Antibody substitutions against a MoaD/ThiS family protein

The target is a MoaD/ThiS family protein from Chloroflexota. The site considered here spans strands, neighbouring loops and a short stretch of helix.

Target sequence: MKVNFYATLRAIVGTKTVEIDLNHGATIEHLVHAIVKRYPALREQLIDEQGNLQGHIHIFVNGRDVYYLEKDYKTPLQAEDRIDIFPPVGGGQTA

Starting antibody Fv: VH: EVQLVQSGAEVKKPGSSVKVSCKASGGSVNKNAISWVRQAPGQGLEWMGVIIAILGFENYAQKFQGRVTITADESTSTAYMELSSLRSEDTAVYYCARGPYGSFGIGYWGQGTLVTVSS VL: NFMLTQPHSVSESPGKTVTISCTRSSGNIGRNYVQWYQQRPGSAPTTVIYENKPFPSGVPDRFSGSIDSSSNSASLTISGLKTEDEADYYCQSTDHRTYEGVFGGGTKLTVL

All structures and outcomes here are computed, and none has been tested by experiment. Antibody residues are marked VH or VL and numbered sequentially along each chain.

What does VH leucine 55 to asparagine do in CDR-H2?

Prediction: The modelled interaction gets weaker. A polar amide replaces a hydrophobic side chain, but neither the start nor this variant has a reliable pose, so contacts cannot explain the result.

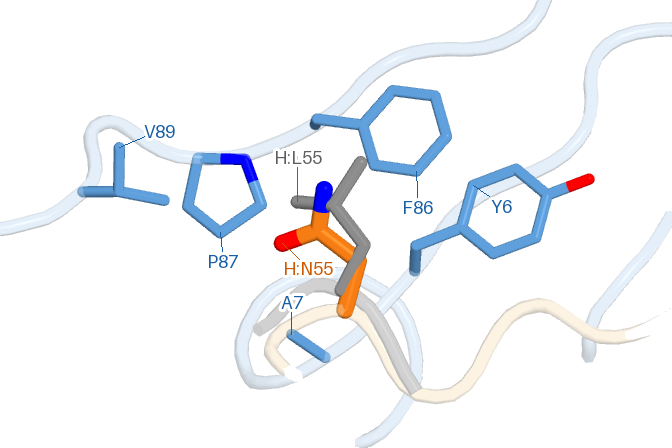
VH leucine 55 to asparagine, superposed near target Tyr6 and Phe86, with the old side chain gray, the new one orange and target residues blue. The close-ups each come from a single predicted structure, whose polar contacts are dashed; the text follows the consensus of the predictions, so the two can differ.

How does VH phenylalanine 57 to asparagine fare with VH tyrosine 101 to phenylalanine?

Prediction: The pair is predicted to impair binding. CDR-H2 loses a ring and CDR-H3 a hydroxyl, with the pose too uncertain to say which matters.

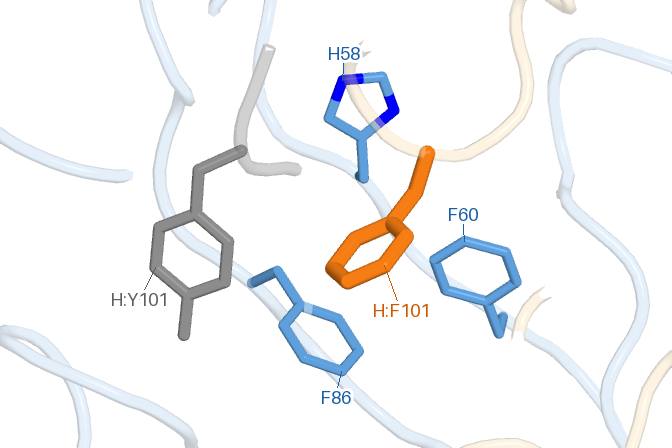
VH tyrosine 101 to phenylalanine, superposed near target His58, Phe60 and Phe86.

What follows from VL tyrosine 99 to histidine in CDR-L3?

Prediction: Predicted affinity decreases. The smaller, more polar ring leaves the antibody's placement unresolved.

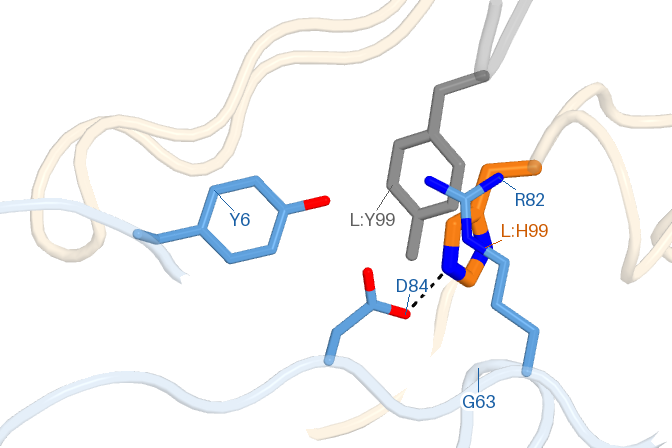
VL tyrosine 99 to histidine, with target Tyr6, Arg82 and Asp84.

What if VH phenylalanine 57 to methionine accompanies VH glycine 102 to histidine?

Prediction: Together they are predicted to destabilize the complex. CDR-H2 trades a ring for a flexible chain and CDR-H3 gains bulk, but no dependable contacts show why this hurts.

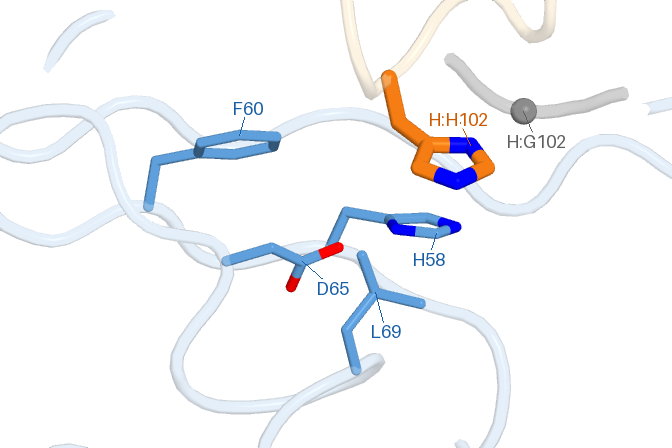
VH glycine 102 to histidine, superposed near target His58, Asp65 and Leu69.

How does VH phenylalanine 104 to tyrosine, in CDR-H3, compare with the start?

Prediction: It is predicted to be harmful. Only a hydroxyl is added, and its surroundings remain uncertain.

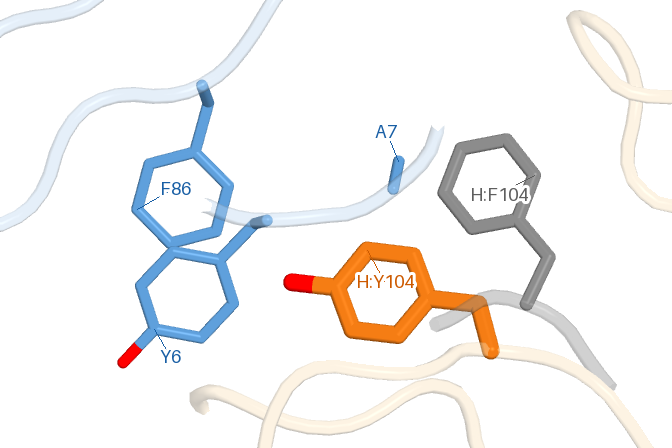
VH phenylalanine 104 to tyrosine, superposed near target Tyr6, Ala7 and Phe86.

What about VH serine 103 to asparagine with VL histidine 96 to tyrosine?

Prediction: The modelled interaction weakens. CDR-H3 and CDR-L3 each take a larger side chain, again without a pose firm enough to interpret.

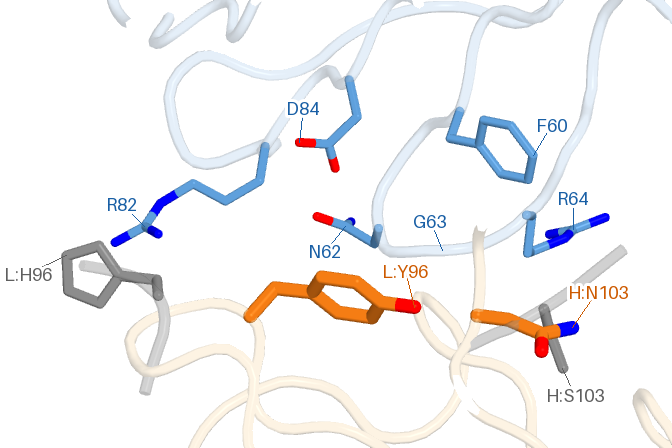
VH serine 103 to asparagine and VL histidine 96 to tyrosine, with target Phe60, Asn62 and Arg82.

What comes of VH phenylalanine 57 to isoleucine plus VL asparagine 32 to glutamine?

Prediction: Predicted affinity falls. A branched chain replaces the CDR-H2 ring and a CDR-L1 amide lengthens, with no trustworthy contacts to compare. The start remains the running best.

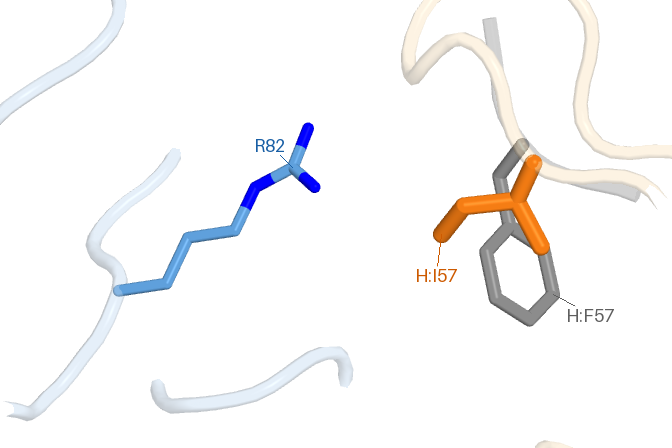
VH phenylalanine 57 to isoleucine, superposed near target Arg82.

How does VL asparagine 28 to serine fare with VL tyrosine 99 to alanine?

Prediction: The modelled interaction gets much stronger, and both substitutions enter the running best. The antibody now has a well-defined pose, with VL Ala99 against target Arg82, while VL Ser28 in CDR-L1 makes no consistent contact. A small side chain may let CDR-L3 approach the arginine, though neither substitution is tested alone.

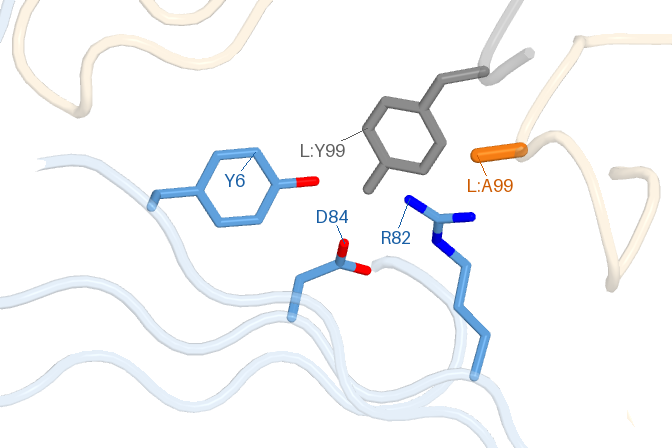
VL tyrosine 99 to alanine, with target Tyr6, Arg82 and Asp84.

What happens with VH glycine 56 to glutamine and VL alanine 99 to aspartate?

Prediction: Predicted affinity decreases sharply. Beforehand, VH Gly56 in CDR-H2 grazes target Tyr6 and VL Ala99 rests on target Arg82; afterwards no reliable pose remains. Aspartate might seem a natural partner for arginine, but the opposite charge is not enough in this combination.

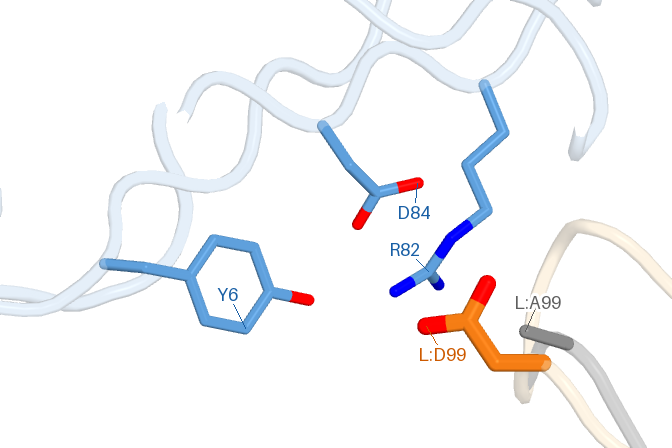
VL alanine 99 to aspartate, superposed near target Tyr6, Arg82 and Asp84.

What does VL histidine 96 to asparagine do in CDR-L3?

Prediction: It is predicted to improve binding and is carried forward. The histidine only brushes target Asn62, Glu80 and Arg82. The asparagine hydrogen-bonds to target Asn62 and the Glu80 backbone, lies against Arg82 and bonds to it through its own backbone. The compact amide seems to suit these polar loops, outweighing the loss of a backbone hydrogen bond from VL Arg97 to target Arg82.

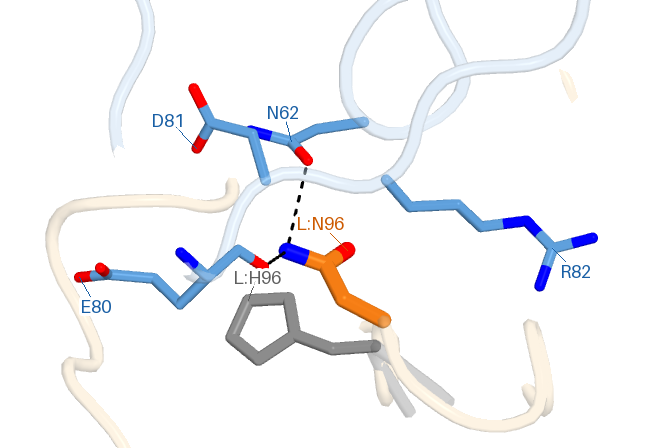
VL histidine 96 to asparagine, with target Asn62, Glu80 and Arg82.

What if VH phenylalanine 104 to glutamine joins VL alanine 99 to tyrosine?

Prediction: The pair is predicted to destabilize the complex severely. In the running best, VH Phe104 sits against target Phe60, Gly63 and Asp84, with a hydrogen bond between its backbone and that of Gly63. With this ring gone and bulk restored where VL Ala99 meets target Arg82, the pose becomes uncertain. Either change could be responsible.

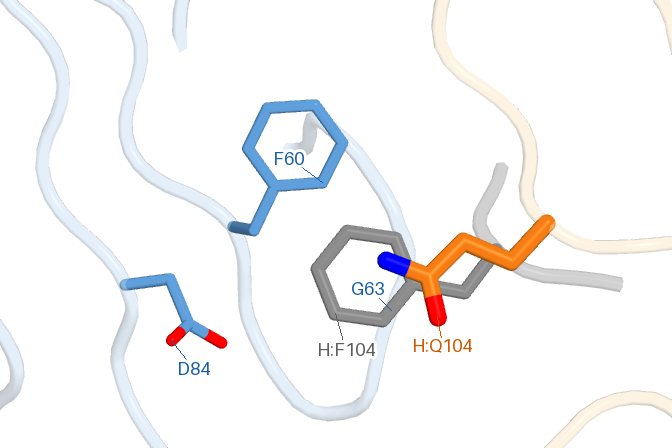
VH phenylalanine 104 to glutamine, with target Phe60, Gly63 and Asp84.

How about VH phenylalanine 57 to proline with VL asparagine 96 to glutamine?

Prediction: The modelled interaction gets much weaker, and the pose is no longer dependable. Proline removes the ring that meets target Tyr6 and Phe86, while glutamine may be too long to keep the hydrogen bonds to target Asn62 and Glu80. Their effects cannot be separated.

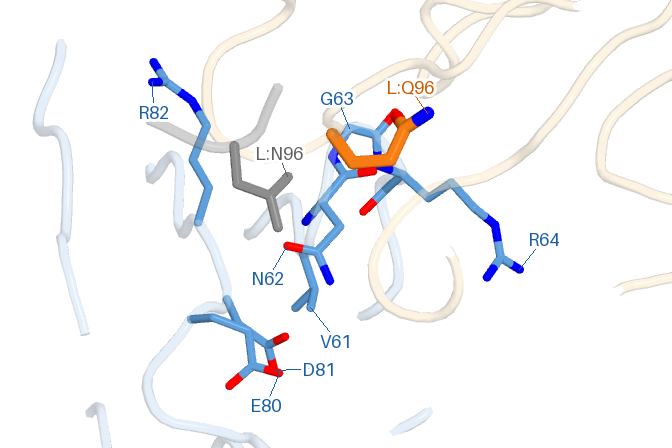
VL asparagine 96 to glutamine, superposed near target Asn62, Glu80 and Arg82.

What is the effect of VH tyrosine 101 to glutamate?

Prediction: This substitution is predicted to be very harmful. The tyrosine leans on target Leu69 in the helix, whereas the variant has no settled placement. A charged carboxylate is probably a poor replacement for a ring beside that hydrophobic side chain.

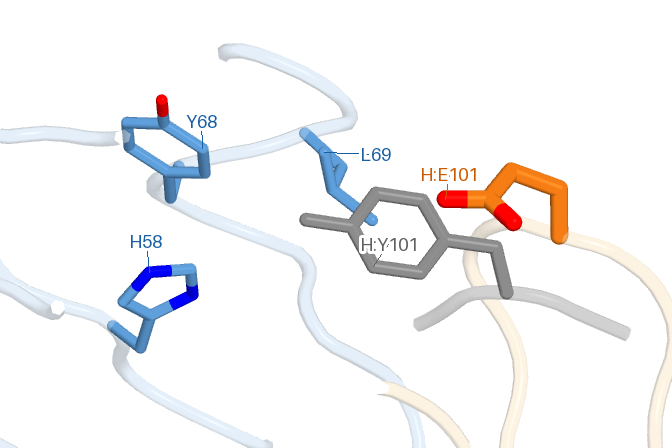
VH tyrosine 101 to glutamate, superposed near target His58, Tyr68 and Leu69.

What results from VH leucine 55 to isoleucine plus VL arginine 31 to serine?

Prediction: Predicted affinity drops steeply. VH Ile55 still meets target Phe60 and Phe86 but exchanges His58 for Val89. In CDR-L1, VL Ser31 keeps the backbone hydrogen bond to target Asn62, yet loses the arginine's salt bridge to Asp81 and its packing against Gln78 and Glu80. Losing hold of this acidic loop is a plausible cause, although the VH change may contribute.

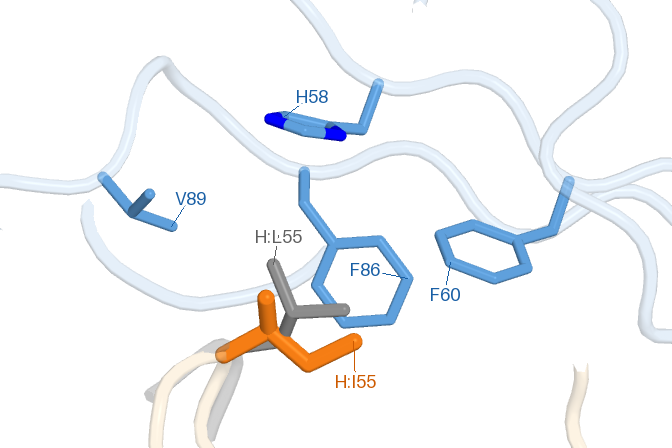
VH leucine 55 to isoleucine, with target His58, Phe60, Phe86 and Val89.

How does VL threonine 94 to leucine fare in CDR-L3?

Prediction: It is predicted to stabilize the complex and joins the running best. The threonine has no lasting contact, while the leucine reaches target Asn62. The longer nonpolar chain probably fills space beside a residue already held by hydrogen bonds.

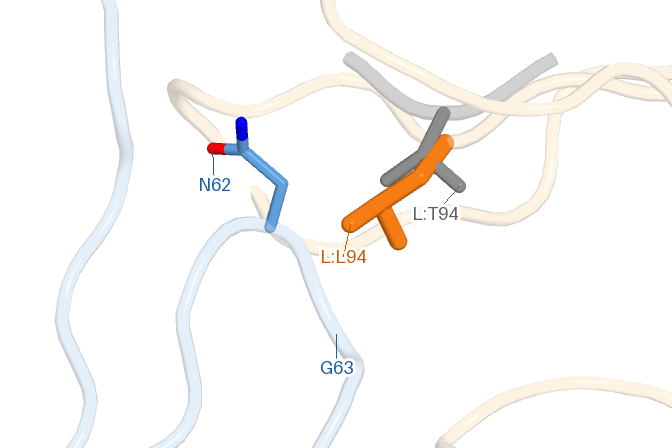
VL threonine 94 to leucine, with target Asn62 and Gly63.

What about VL threonine 98 to tryptophan, in the same loop?

Prediction: It is predicted to impair binding greatly. A glancing contact with target Arg82 becomes a backbone hydrogen bond, but the antibody shifts. VH Phe104 loses its bond to target Gly63 and its packing with Asp84, VH Tyr101 replaces VH Leu55 against target His58, and VL Arg97 nears the similarly charged target Lys2. The bulky indole appears to gain locally at the expense of the wider interface.

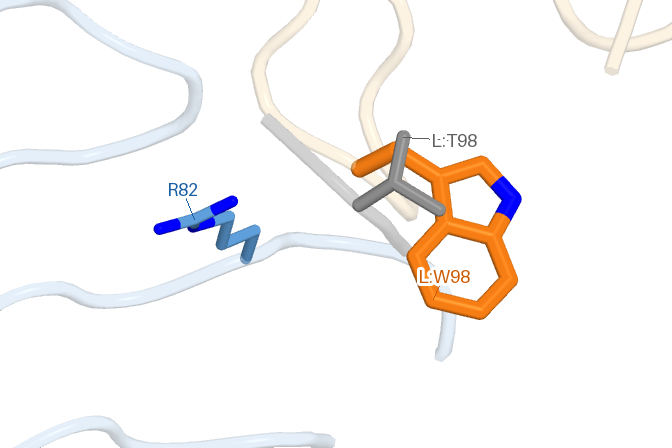
VL threonine 98 to tryptophan, with target Arg82.

What happens when VH glycine 56 to valine accompanies VH phenylalanine 104 to isoleucine?

Prediction: The modelled interaction gets weaker. VH Val56 gains contact with target Ala7, and VH Ile52 with target Phe60. VH Ile104 holds on to target Phe60 and Gly63 but no longer reaches Asp84, and VL Asn96 loses both contacts with target Arg82. The losses seem to outweigh the gains, though neither substitution can be singled out.

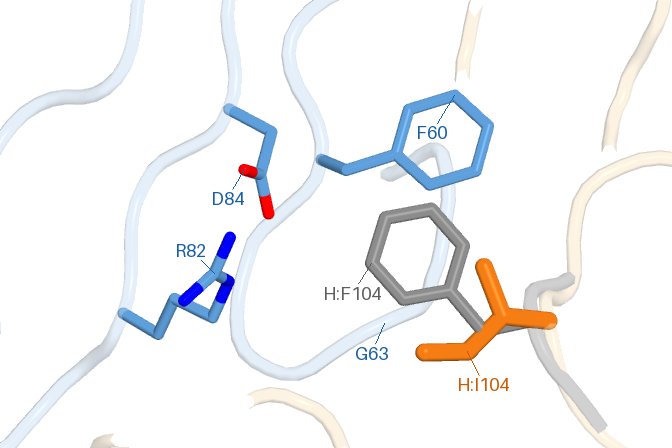
VH phenylalanine 104 to isoleucine, with target Phe60, Gly63, Arg82 and Asp84.

What does VH phenylalanine 104 to lysine do?

Prediction: A large decrease in predicted affinity follows. Lysine retains the contacts with target Phe60 and Gly63 and forms a salt bridge with Asp84, but brings its positive charge close to target Arg82. Repulsion and the missing ring probably cost more than the salt bridge returns.

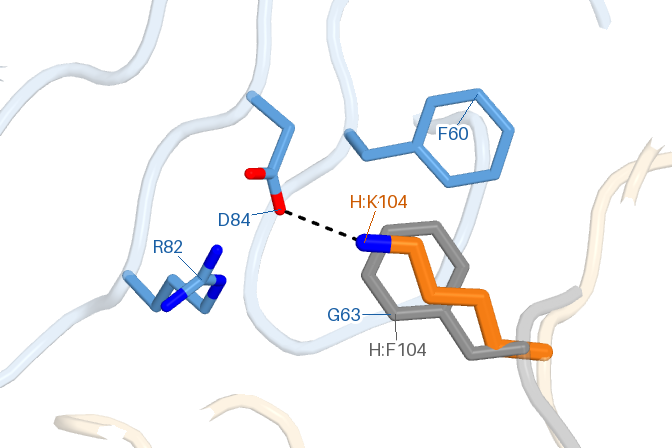
VH phenylalanine 104 to lysine, with target Phe60, Gly63, Arg82 and Asp84.

The best design overall carries VL asparagine 28 to serine, VL threonine 94 to leucine, VL histidine 96 to asparagine and VL tyrosine 99 to alanine. Its interface is modelled with confidence, and its predicted binding is much stronger than that of the start.

Final sequence: VH: EVQLVQSGAEVKKPGSSVKVSCKASGGSVNKNAISWVRQAPGQGLEWMGVIIAILGFENYAQKFQGRVTITADESTSTAYMELSSLRSEDTAVYYCARGPYGSFGIGYWGQGTLVTVSS VL: NFMLTQPHSVSESPGKTVTISCTRSSGSIGRNYVQWYQQRPGSAPTTVIYENKPFPSGVPDRFSGSIDSSSNSASLTISGLKTEDEADYYCQSLDNRTAEGVFGGGTKLTVL

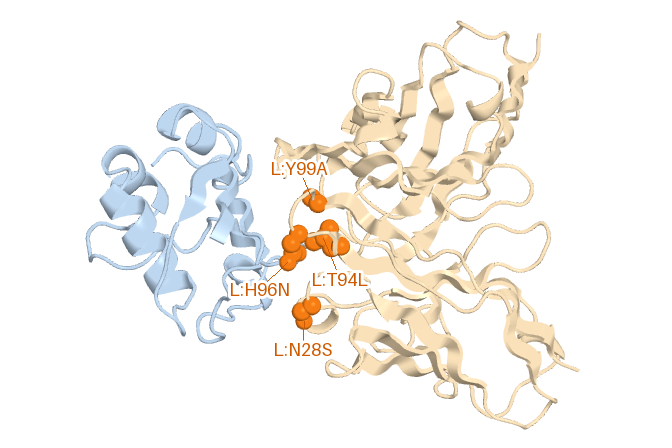
The whole final complex, with the target pale blue, the antibody pale orange and side chains that differ from the start as orange spheres.

Against this target, the predictions favor hydrophobic packing from VH. VH Ile54, Leu55 and Phe57 together cover target Tyr6, His58, Phe60, Phe86 and Val89, and VH Tyr101 meets target Leu69. VH Phe104 lies against target Phe60, and no replacement tried matches its plain aromatic ring. The backbones of VH Gly102 and Phe104 bond to those of target Asp65 and Gly63, respectively.

From VL, they favor a close, largely polar fit to the target's loops: the long, positive VL Arg31 for target Asp81, the short amide of VL Asn96 among target Asn62, Glu80 and Arg82, and the small VL Ala99 beside that arginine, which the VL Arg97 backbone also bonds to in the final model. VL Leu94 and Tyr33 add packing against target Asn62 and Arg64, respectively. The predictions disfavor glutamate at VH 101, lysine at VH 104, tryptophan at VL 98, and new contacts that come at the price of this shared VH and VL arrangement.